# Antibody Fv variants against an S26 family signal peptidase

Target, an S26 family signal peptidase from Actinomycetota: MRRMHFKAVELRGDSMAPTYNEGDWLLFIGLPANVKSLLGKVILIQRASGAGSDFLQIKRAIRIDGANIWVEGDNKESSTDSRSWGAISSDEIIGKLLFRYRKGPRR

Starting antibody Fv: VH: QVELVQSGAEVKKPGESLKISCKGSGYTYGPGVLGWVRQAPGKGLEWMGIIIIQFGAARYSPSFQGQVTISADKSISTAYLQWSSLKASDTAMYYCATIPFGPNGRNYWGQGTLVTVSS VL: DIALTQPASVSGSPGQSITISCTGTSSADIDWDLLSWYQQHPGKAPKLMIYDVSNRPSGVSNRFSGSKSGNTASLTISGLQAEDEADYYCSSYDNSIKNYVFGGGTKLTVL

The two are predicted to dock like this:
Amino acid sequence: MRRMHFKAVELRGDSMAPTYNEGDWLLFIGLPANVKSLLGKVILIQRASGAGSDFLQIKRAIRIDGANIWVEGDNKESSTDSRSWGAISSDEIIGKLLFRYRKGPRR
Amino acid sequence: QVELVQSGAEVKKPGESLKISCKGSGYTYGPGVLGWVRQAPGKGLEWMGIIIIQFGAARYSPSFQGQVTISADKSISTAYLQWSSLKASDTAMYYCATIPFGPNGRNYWGQGTLVTVSS
Amino acid sequence: DIALTQPASVSGSPGQSITISCTGTSSADIDWDLLSWYQQHPGKAPKLMIYDVSNRPSGVSNRFSGSKSGNTASLTISGLQAEDEADYYCSSYDNSIKNYVFGGGTKLTVL
């Protein structure tokens, strides 16, 4: 994701519940170089996969050690995150959340 | 070429309604975050709120929540700022502007709409 | 309340360097990585001079530079010229209100 680009994303799944829920629309802004400012923030990441596909995920930055960022979903029971994969690289960060601009339907 | 063209100056009385516009040219589907900025005579700049034009989703600064309506019509690339009942204190210059975006810090400002509210 | 504090005025002589500060208040949660600086001459719309702390848009002189440290951002203008006389505003996203804010503005006078 290029710097200063806005990206609107519909949240799928429950990994950020109850903070953000499935169907919510979130606005992210492209990441500046300074990773340290991400501590405690919700970020958009893109994990490379061994199956040759990438996909976007939304997690909270919990700890930062240089270029290594430990991320977790706010819904610990429903999130696959750094507790499974270890810290991510700063290169995998697409952007940071500015705000939710539309709430999805609640069930 | 991207331009933001605002509607013309307005002279109004207290209690009247008003809707001013900001039309983008050169947008088909822009990055889409545009704000309204107020500048009272001799005063500084204030963000009133922002809107994601593609989705019509507005977000207001606390001082302006409930005081104005920000809306958009993406089919004509136009954002609006609207008052249901103007006050003398609404006298100001109003700008629309994009939040800085893209790899070279693109940032577009309308020419401003002067709104004068007096009896 | 006030989110970003700037000095009301600064001055310098032609050829000098000056610095304008922009400091976050305790009530604000400023995203310093998104800090921008705008120049406004009388009667004109503002012009973006610096975005993302230290980057210059195309067409902005390299005499303008930006930096940040802690809870403060700075705009530095080197080789001051008469045309630099204007009002300057910092601006960024404030997470506490989930919206953008401006600083109070700084009038730069070139003596």

The site centered on target strands carrying the nonpolar and aromatic residues Phe6, Leu27, Ile29, Leu98, Phe99 and Tyr101, with the basic Arg3, Lys41 and Lys96 nearby. In the starting design, the heavy chain made mainly nonpolar contacts, while light-chain aspartates paired with the basic residues.

All structures and effects on binding were computed, not measured. Antibody residues are labeled heavy or light and numbered sequentially along each chain, and residues without a chain label belong to the target. Each mutant was built on, and compared with, the current lead, the best design up to that point.

## 1. Heavy P31I and heavy I99L

Heavy Pro31 in CDR-H1 only grazed target Phe6, while heavy Ile99 in CDR-H3 packed against it. The double mutant ranked about level with the starting design, which remained the current lead.

Heavy Ile31 reached Ala8 and heavy Leu99 stayed on Phe6, but light Asp29 lost its salt bridge to Lys41. Gains and losses may have canceled out.

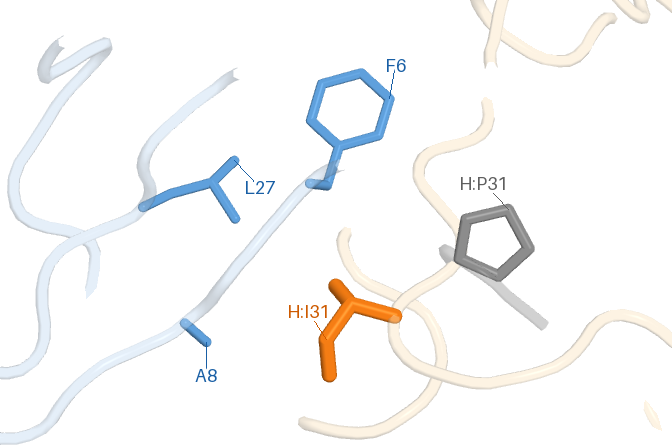
Heavy P31I near target Phe6, Ala8 and Leu27, with the old side chain in gray, the new one in orange and target residues in blue. Each close-up shows one of several predicted models, with close polar atoms joined by dashes; the text counts only contacts that most of the models share.

## 2. Heavy F55E and light N95Y

Heavy Phe55 in CDR-H2 lay against target Ala8 and Tyr101, and light Asn95 in CDR-L3 made faint contact with Lys41. Predicted affinity increased, and both substitutions were carried forward.

Heavy Glu55 kept the Tyr101 contact and formed a salt bridge with Arg102. Light Tyr95 packed against Lys41, and light Lys98 gained contact with Phe99. Either the new charge pair or an aromatic ring against the long lysine side chain could have helped, but this mutant did not separate them.

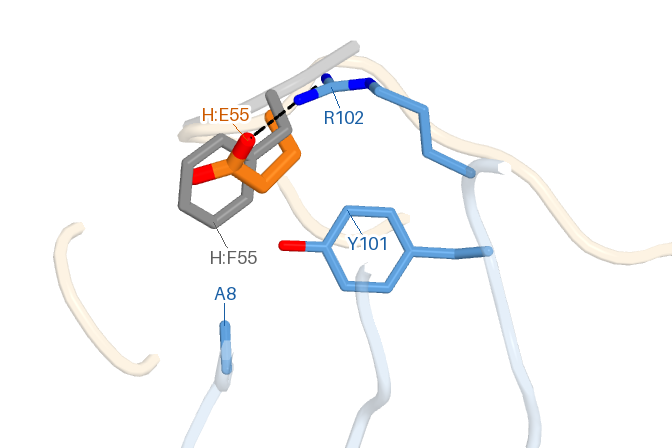
Heavy F55E beside target Ala8, Tyr101 and Arg102.

## 3. Light D31G and light Y100Q

Light Asp31 in CDR-L1 formed a salt bridge with target Lys96, and light Tyr100 in CDR-L3 brushed Phe6, Ile29 and Leu98. The pair was predicted to destabilize the complex greatly and was dropped.

The mutant could not be placed reliably on the target. Removing a charge partner, loosening a loop with glycine and losing an aromatic ring beside the nonpolar patch were all plausible causes.

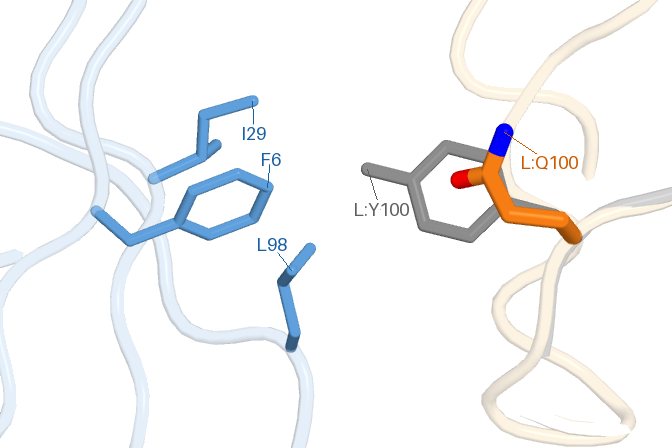
Light Y100Q overlaid on the current lead's pose, with target Phe6, Ile29 and Leu98.

## 4. Light L34P

Light Leu34 in CDR-L1 rested against target Ile29 and Lys96. The proline mutant ranked far lower, so leucine stayed.

No dependable binding geometry emerged. Proline has less reach than leucine and restricts the backbone, so it may have both removed packing and distorted the loop that presented aspartates to the target's lysines.

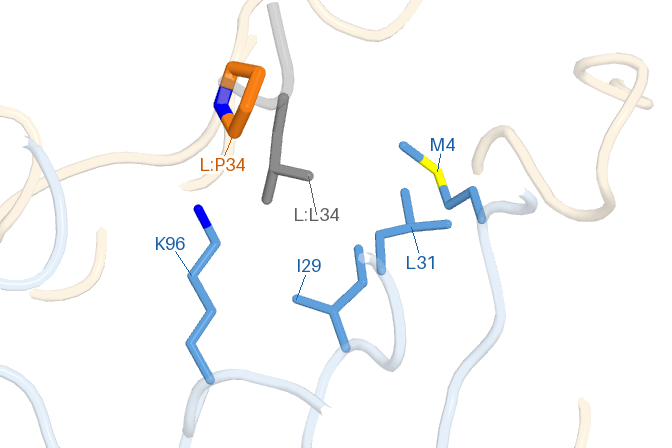
Light L34P superimposed on the current lead's pose, near target Met4, Ile29, Leu31 and Lys96.

## 5. Heavy V33I and light D33Q

Heavy Val33 in CDR-H1 sat against target Phe6. Light Asp33 in CDR-L1 touched Asn34, hydrogen-bonded to Ser37 and formed a salt bridge with Lys96. Replacing both was computed to be highly unfavorable, and neither substitution was kept.

The modeled complex was too uncertain to assign contacts. Isoleucine might have crowded Phe6, or neutral, longer glutamine might have upset the polar network, and their shares of the loss were unknown.

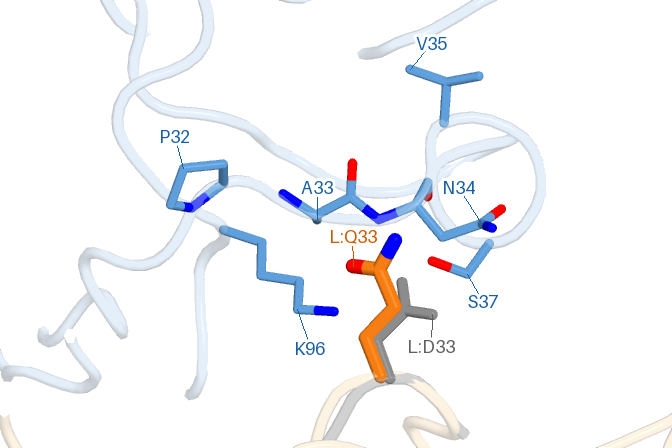
Light D33Q laid over the current lead's pose, with target residues including Asn34, Ser37 and Lys96.

## 6. Heavy P31I

Heavy Pro31, still only skimming target Phe6, was this time replaced alone. The substitution was predicted to stabilize the complex and entered the current lead.

Heavy Ile31 packed against Phe6 and Lys7, although light Asp33 lost its salt bridge to Lys96. The larger nonpolar side chain probably covered this strand better. Mutant 1 had included heavy I99L and lacked the substitutions from mutant 2, so either difference could have hidden the benefit there.

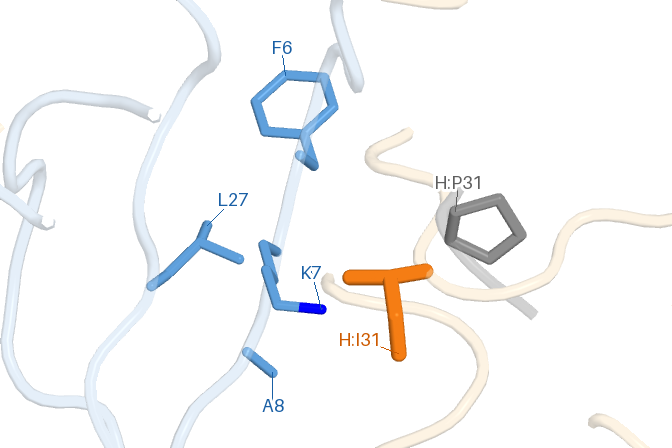
Heavy P31I with target Phe6, Lys7, Ala8 and Leu27.

## 7. Heavy I31V and heavy P100N

Heavy Ile31 contacted target Phe6 and Lys7, whereas heavy Pro100 in CDR-H3 had no consistent partner on the target. Predicted affinity was essentially unchanged, and the current lead stood.

Heavy Val31 retained only Phe6, heavy Asn100 grazed His5, and the salt bridge from light Asp33 to Lys96 returned. A smaller branched side chain seemed adequate at heavy position 31, at least in this pairing.

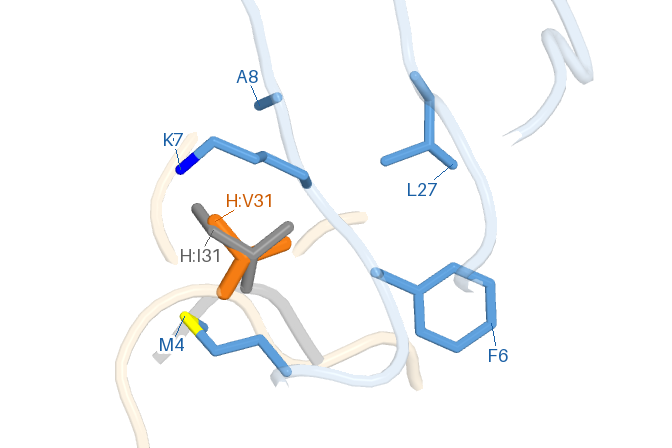
Heavy I31V among target Met4, Phe6, Lys7, Ala8 and Leu27.

## 8. Heavy E55A

Heavy Glu55 lay on target Tyr101 and paired with Arg102. The alanine mutant ranked about the same, and glutamate was retained.

Heavy Ala55 still touched Tyr101, light Asp33 regained its salt bridge to Lys96, and light Asp52 packed against Arg3. The Arg102 salt bridge therefore looked dispensable, perhaps because water competes for such charges or because the other contacts compensated.

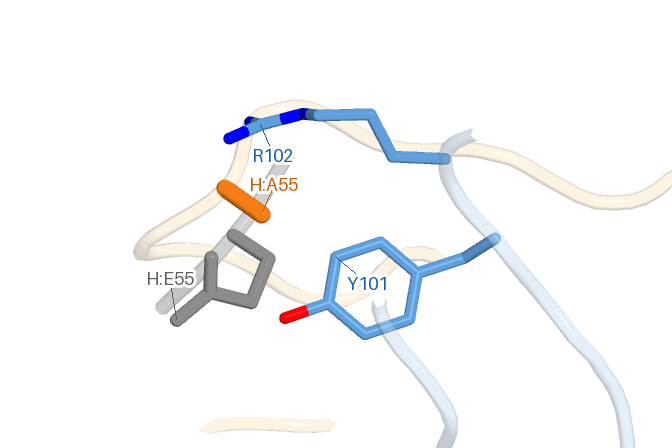
Heavy E55A next to target Tyr101 and Arg102.

## 9. Light Y95E

Light Tyr95 leaned against target Lys41. With glutamate in its place, predicted affinity decreased, and the mutant was set aside.

Light Glu95 made only marginal contact with Leu98 and, despite its complementary charge, no salt bridge with Lys41. Since that lysine already had light Asp29 as a partner, a broad ring to pack against was probably more useful than a second acid.

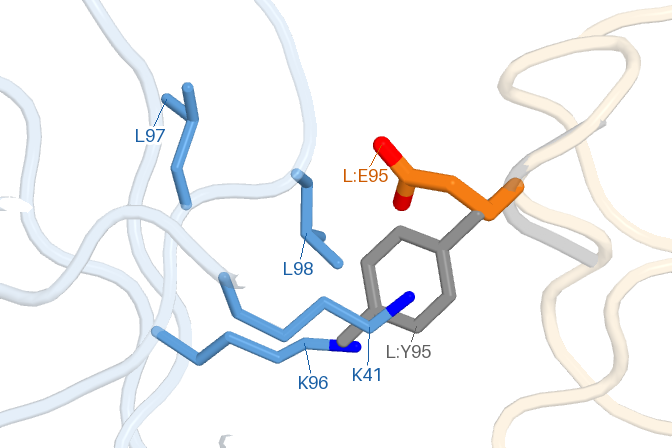
Light Y95E near target Lys41, Lys96, Leu97 and Leu98.

## 10. Heavy P100L

Heavy Pro100 made no persistent contact with the target. Leucine here was computed to be strongly unfavorable and was not adopted.

Heavy Leu100 packed against Phe6 and Ile29, so the contacts did not explain the loss. Asparagine had been tolerated in mutant 7, which argued against a strict need for proline. A bulky nonpolar side chain may instead have disturbed the fit around Phe6.

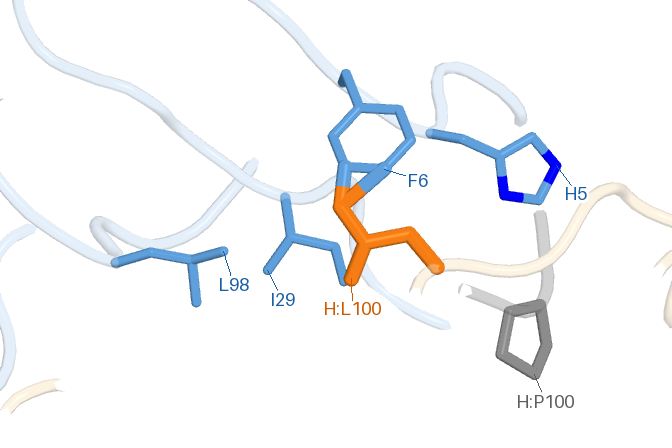
Heavy P100L with target His5, Phe6, Ile29 and Leu98.

## 11. Light D52L and light Y93I

Light Asp52 in CDR-L2 formed a salt bridge with target Arg3 and touched Pro32. Light Tyr93 in CDR-L3 packed against Leu98 and hydrogen-bonded to its backbone. The double mutant ranked far below the current lead and was discarded.

Light Leu52 merely brushed Leu31 and Pro32, while light Ile93 kept the Leu98 packing without the hydrogen bond. Light Leu34 traded Lys96 for Leu31, and light Asp29 and light Tyr95 both lost Lys41. The nonpolar replacements probably removed interactions that positioned the light chain, though neither was tested alone.

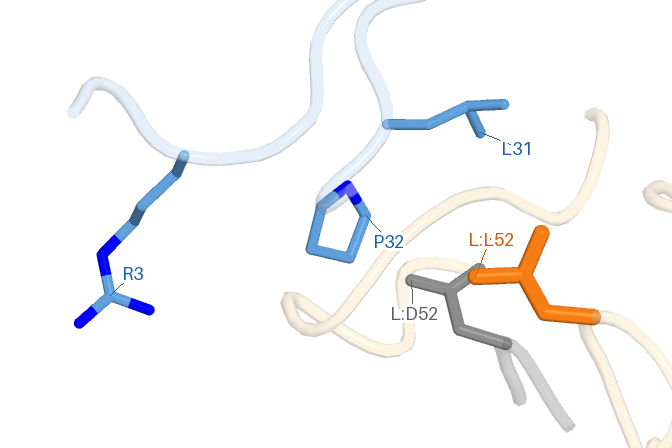
Light D52L beside target Arg3, Leu31 and Pro32.

## 12. Heavy I52T

Heavy Ile52 in CDR-H2 nestled among target Leu27, Phe99 and Tyr101. Predicted affinity decreased sharply with threonine, so isoleucine remained.

Heavy Thr52 reached only Leu27, and heavy Glu55 lost its salt bridge to Arg102. That bridge had seemed expendable in mutant 8, making poor coverage of the two aromatic rings by a smaller, more polar residue the likelier cause.

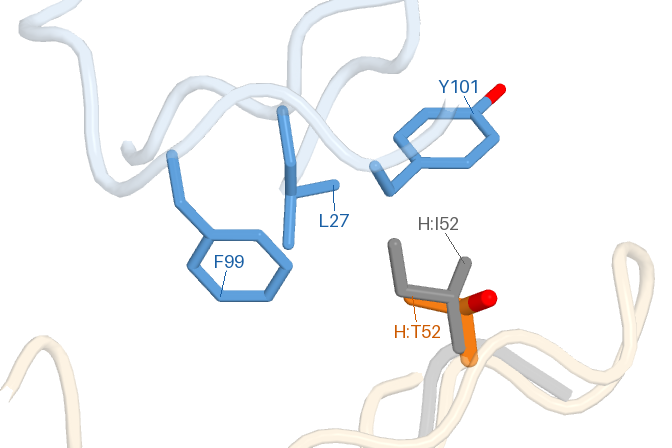
Heavy I52T among target Leu27, Phe99 and Tyr101.

## 13. Heavy G32L and heavy G102D

Heavy Gly32 in CDR-H1 had no stable target contact, and heavy Gly102 in CDR-H3 lightly touched target Arg3 and His5. Together the substitutions were computed to be favorable, and this mutant became the current lead.

Heavy Leu32 still lacked a regular partner, and heavy Asp102 only grazed Arg3. Elsewhere, heavy Ile99 gained a backbone hydrogen bond to His5, and Lys96 recovered its salt bridge with light Asp33 while losing contact with light Leu34. Replacing flexible glycines may have steadied the loops, or the acid may have suited its basic surroundings, but neither substitution could be credited individually.

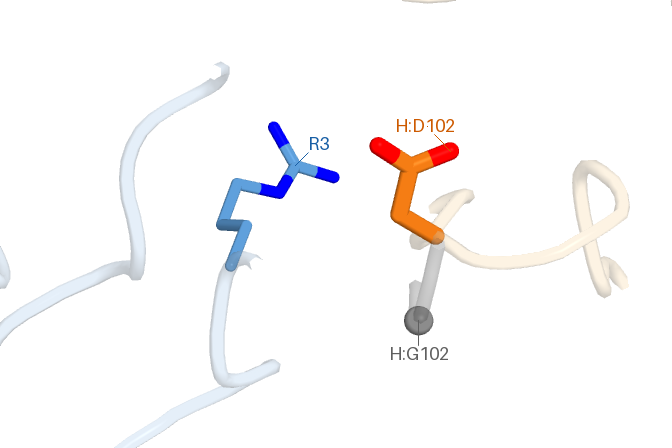
Heavy G102D near target Arg3.

## 14. Heavy R59V

Heavy Arg59 in CDR-H2 lay against target Phe99. Valine was predicted to destabilize the complex and was not carried forward.

Heavy Val59 still touched Phe99. Light Tyr93 gained contact with that ring and light Leu34 with Lys96, but light Asp33 lost its hydrogen bonds to the backbone of Lys36 and Ser37. The shorter side chain may have let the Fv settle differently at the expense of those bonds.

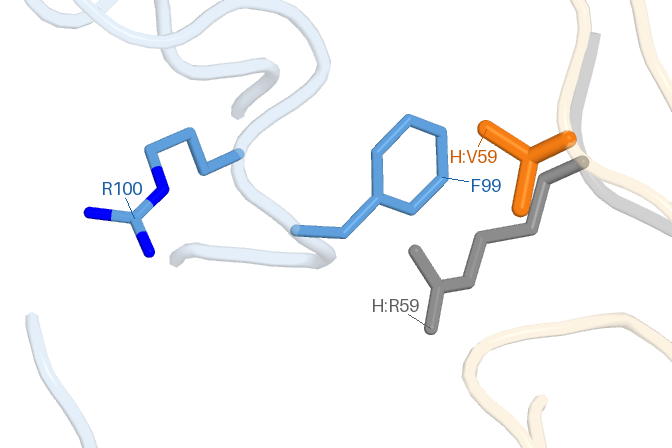
Heavy R59V beside target Phe99 and Arg100.

## 15. Heavy V33Y

Heavy Val33 packed directly against target Phe6. The tyrosine mutant ranked much lower, leaving the current lead unchanged.

Its position on the target could not be modeled with confidence. The large ring probably did not fit the space that valine occupied beside Phe6.

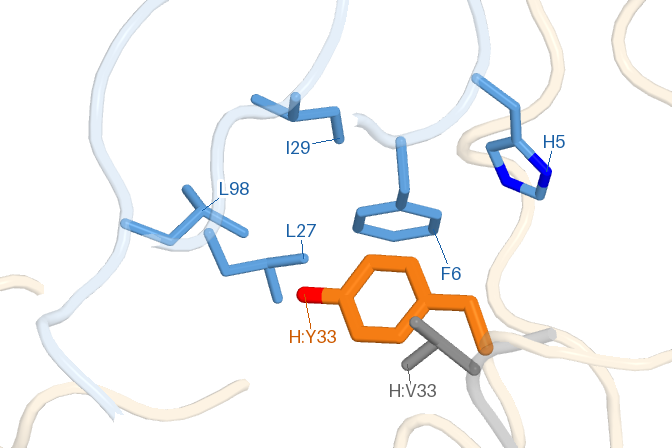
Heavy V33Y overlaid on the current lead's pose, with target His5, Phe6, Leu27, Ile29 and Leu98.

## 16. Heavy V33G

This substitution removed the heavy Val33 side chain that met target Phe6. It was predicted to destabilize the complex severely, and valine was kept.

Heavy Gly33 scarcely reached Phe6, and the Fv shifted. Heavy Phe101 moved onto Phe6 and Ile29, while heavy Ile31 lost Lys7, heavy Ile52 lost Tyr101, and heavy Ile99 lost its hydrogen bond to His5. Together with the tyrosine result, this suggested a narrow size preference at heavy position 33.

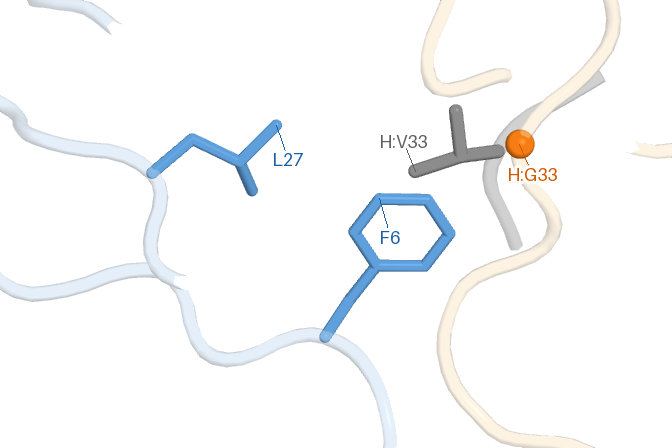
Heavy V33G next to target Phe6 and Leu27.

## 17. Heavy R59L and heavy P103W

Heavy Arg59 contacted target Phe99, while heavy Pro103 in CDR-H3 had no lasting target contact. Predicted affinity decreased steeply, and both substitutions were rejected.

In a shifted pose, heavy Leu59 packed against Phe99 and Tyr101, and heavy Trp103 skimmed Arg2, Arg3 and His5. Phe99 and Lys96 gained further packing, but heavy Ile31 lost Lys7, and the hydrogen bonds from heavy Ile99 to His5 and from light Asp33 to Lys36 disappeared. Added nonpolar contact apparently did not offset the displacement, which either substitution could have caused.

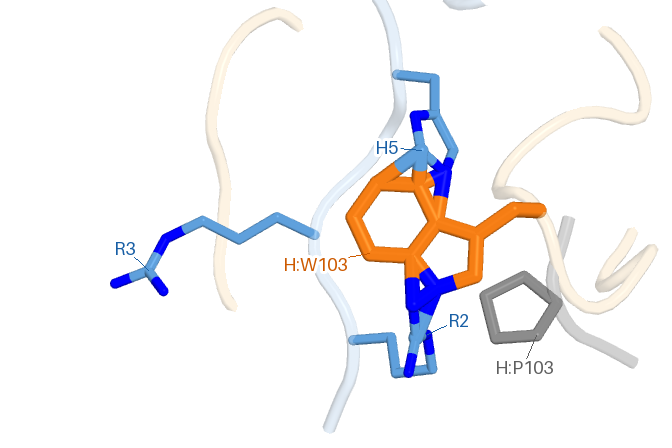
Heavy P103W near target Arg2, Arg3 and His5, with the earlier binder laid onto the mutant's pose.

## The final design and what the predictions favored

The best design overall was mutant 13: VH: QVELVQSGAEVKKPGESLKISCKGSGYTYGILVLGWVRQAPGKGLEWMGIIIIQEGAARYSPSFQGQVTISADKSISTAYLQWSSLKASDTAMYYCATIPFDPNGRNYWGQGTLVTVSS VL: DIALTQPASVSGSPGQSITISCTGTSSADIDWDLLSWYQQHPGKAPKLMIYDVSNRPSGVSNRFSGSKSGNTASLTISGLQAEDEADYYCSSYDYSIKNYVFGGGTKLTVL

It carried heavy P31I, G32L, F55E and G102D together with light N95Y. It ranked far higher than the starting design, and its interface was predicted with confidence.

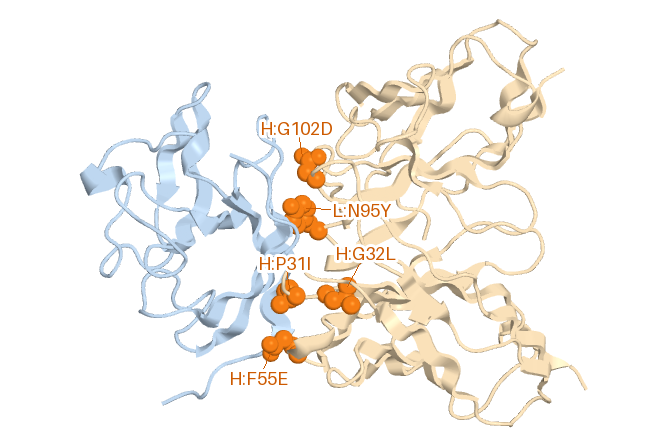
The whole final complex, with the target in pale blue, the binder in pale orange and side chains that differ from the start as orange spheres.

On the heavy chain, the predictions favored closely fitted nonpolar side chains over the target's strands: valine at position 33 against Phe6, isoleucine at 52 against Leu27 and Tyr101, and isoleucine or perhaps valine at 31. Arginine was preferred at heavy position 59 beside Phe99, whereas heavy position 55 accepted glutamate or alanine.

On the light chain, they favored leucine at position 34 against Ile29 and tyrosine at 95 against Lys41. Light aspartates 29, 31, 33 and 52 matched the target's basic residues, and light Tyr93 bonded to the Leu98 backbone. These polar contacts appeared worth keeping, although the evidence came from double mutants and light Asp29 was never varied.

The predictions argued against a much larger or smaller residue at heavy 33, a small polar one at heavy 52, leucine at heavy 100, proline at light 34 and glutamate at light 95. Extra nonpolar packing was generally a poor trade when it came with a shifted pose or lost backbone hydrogen bonds.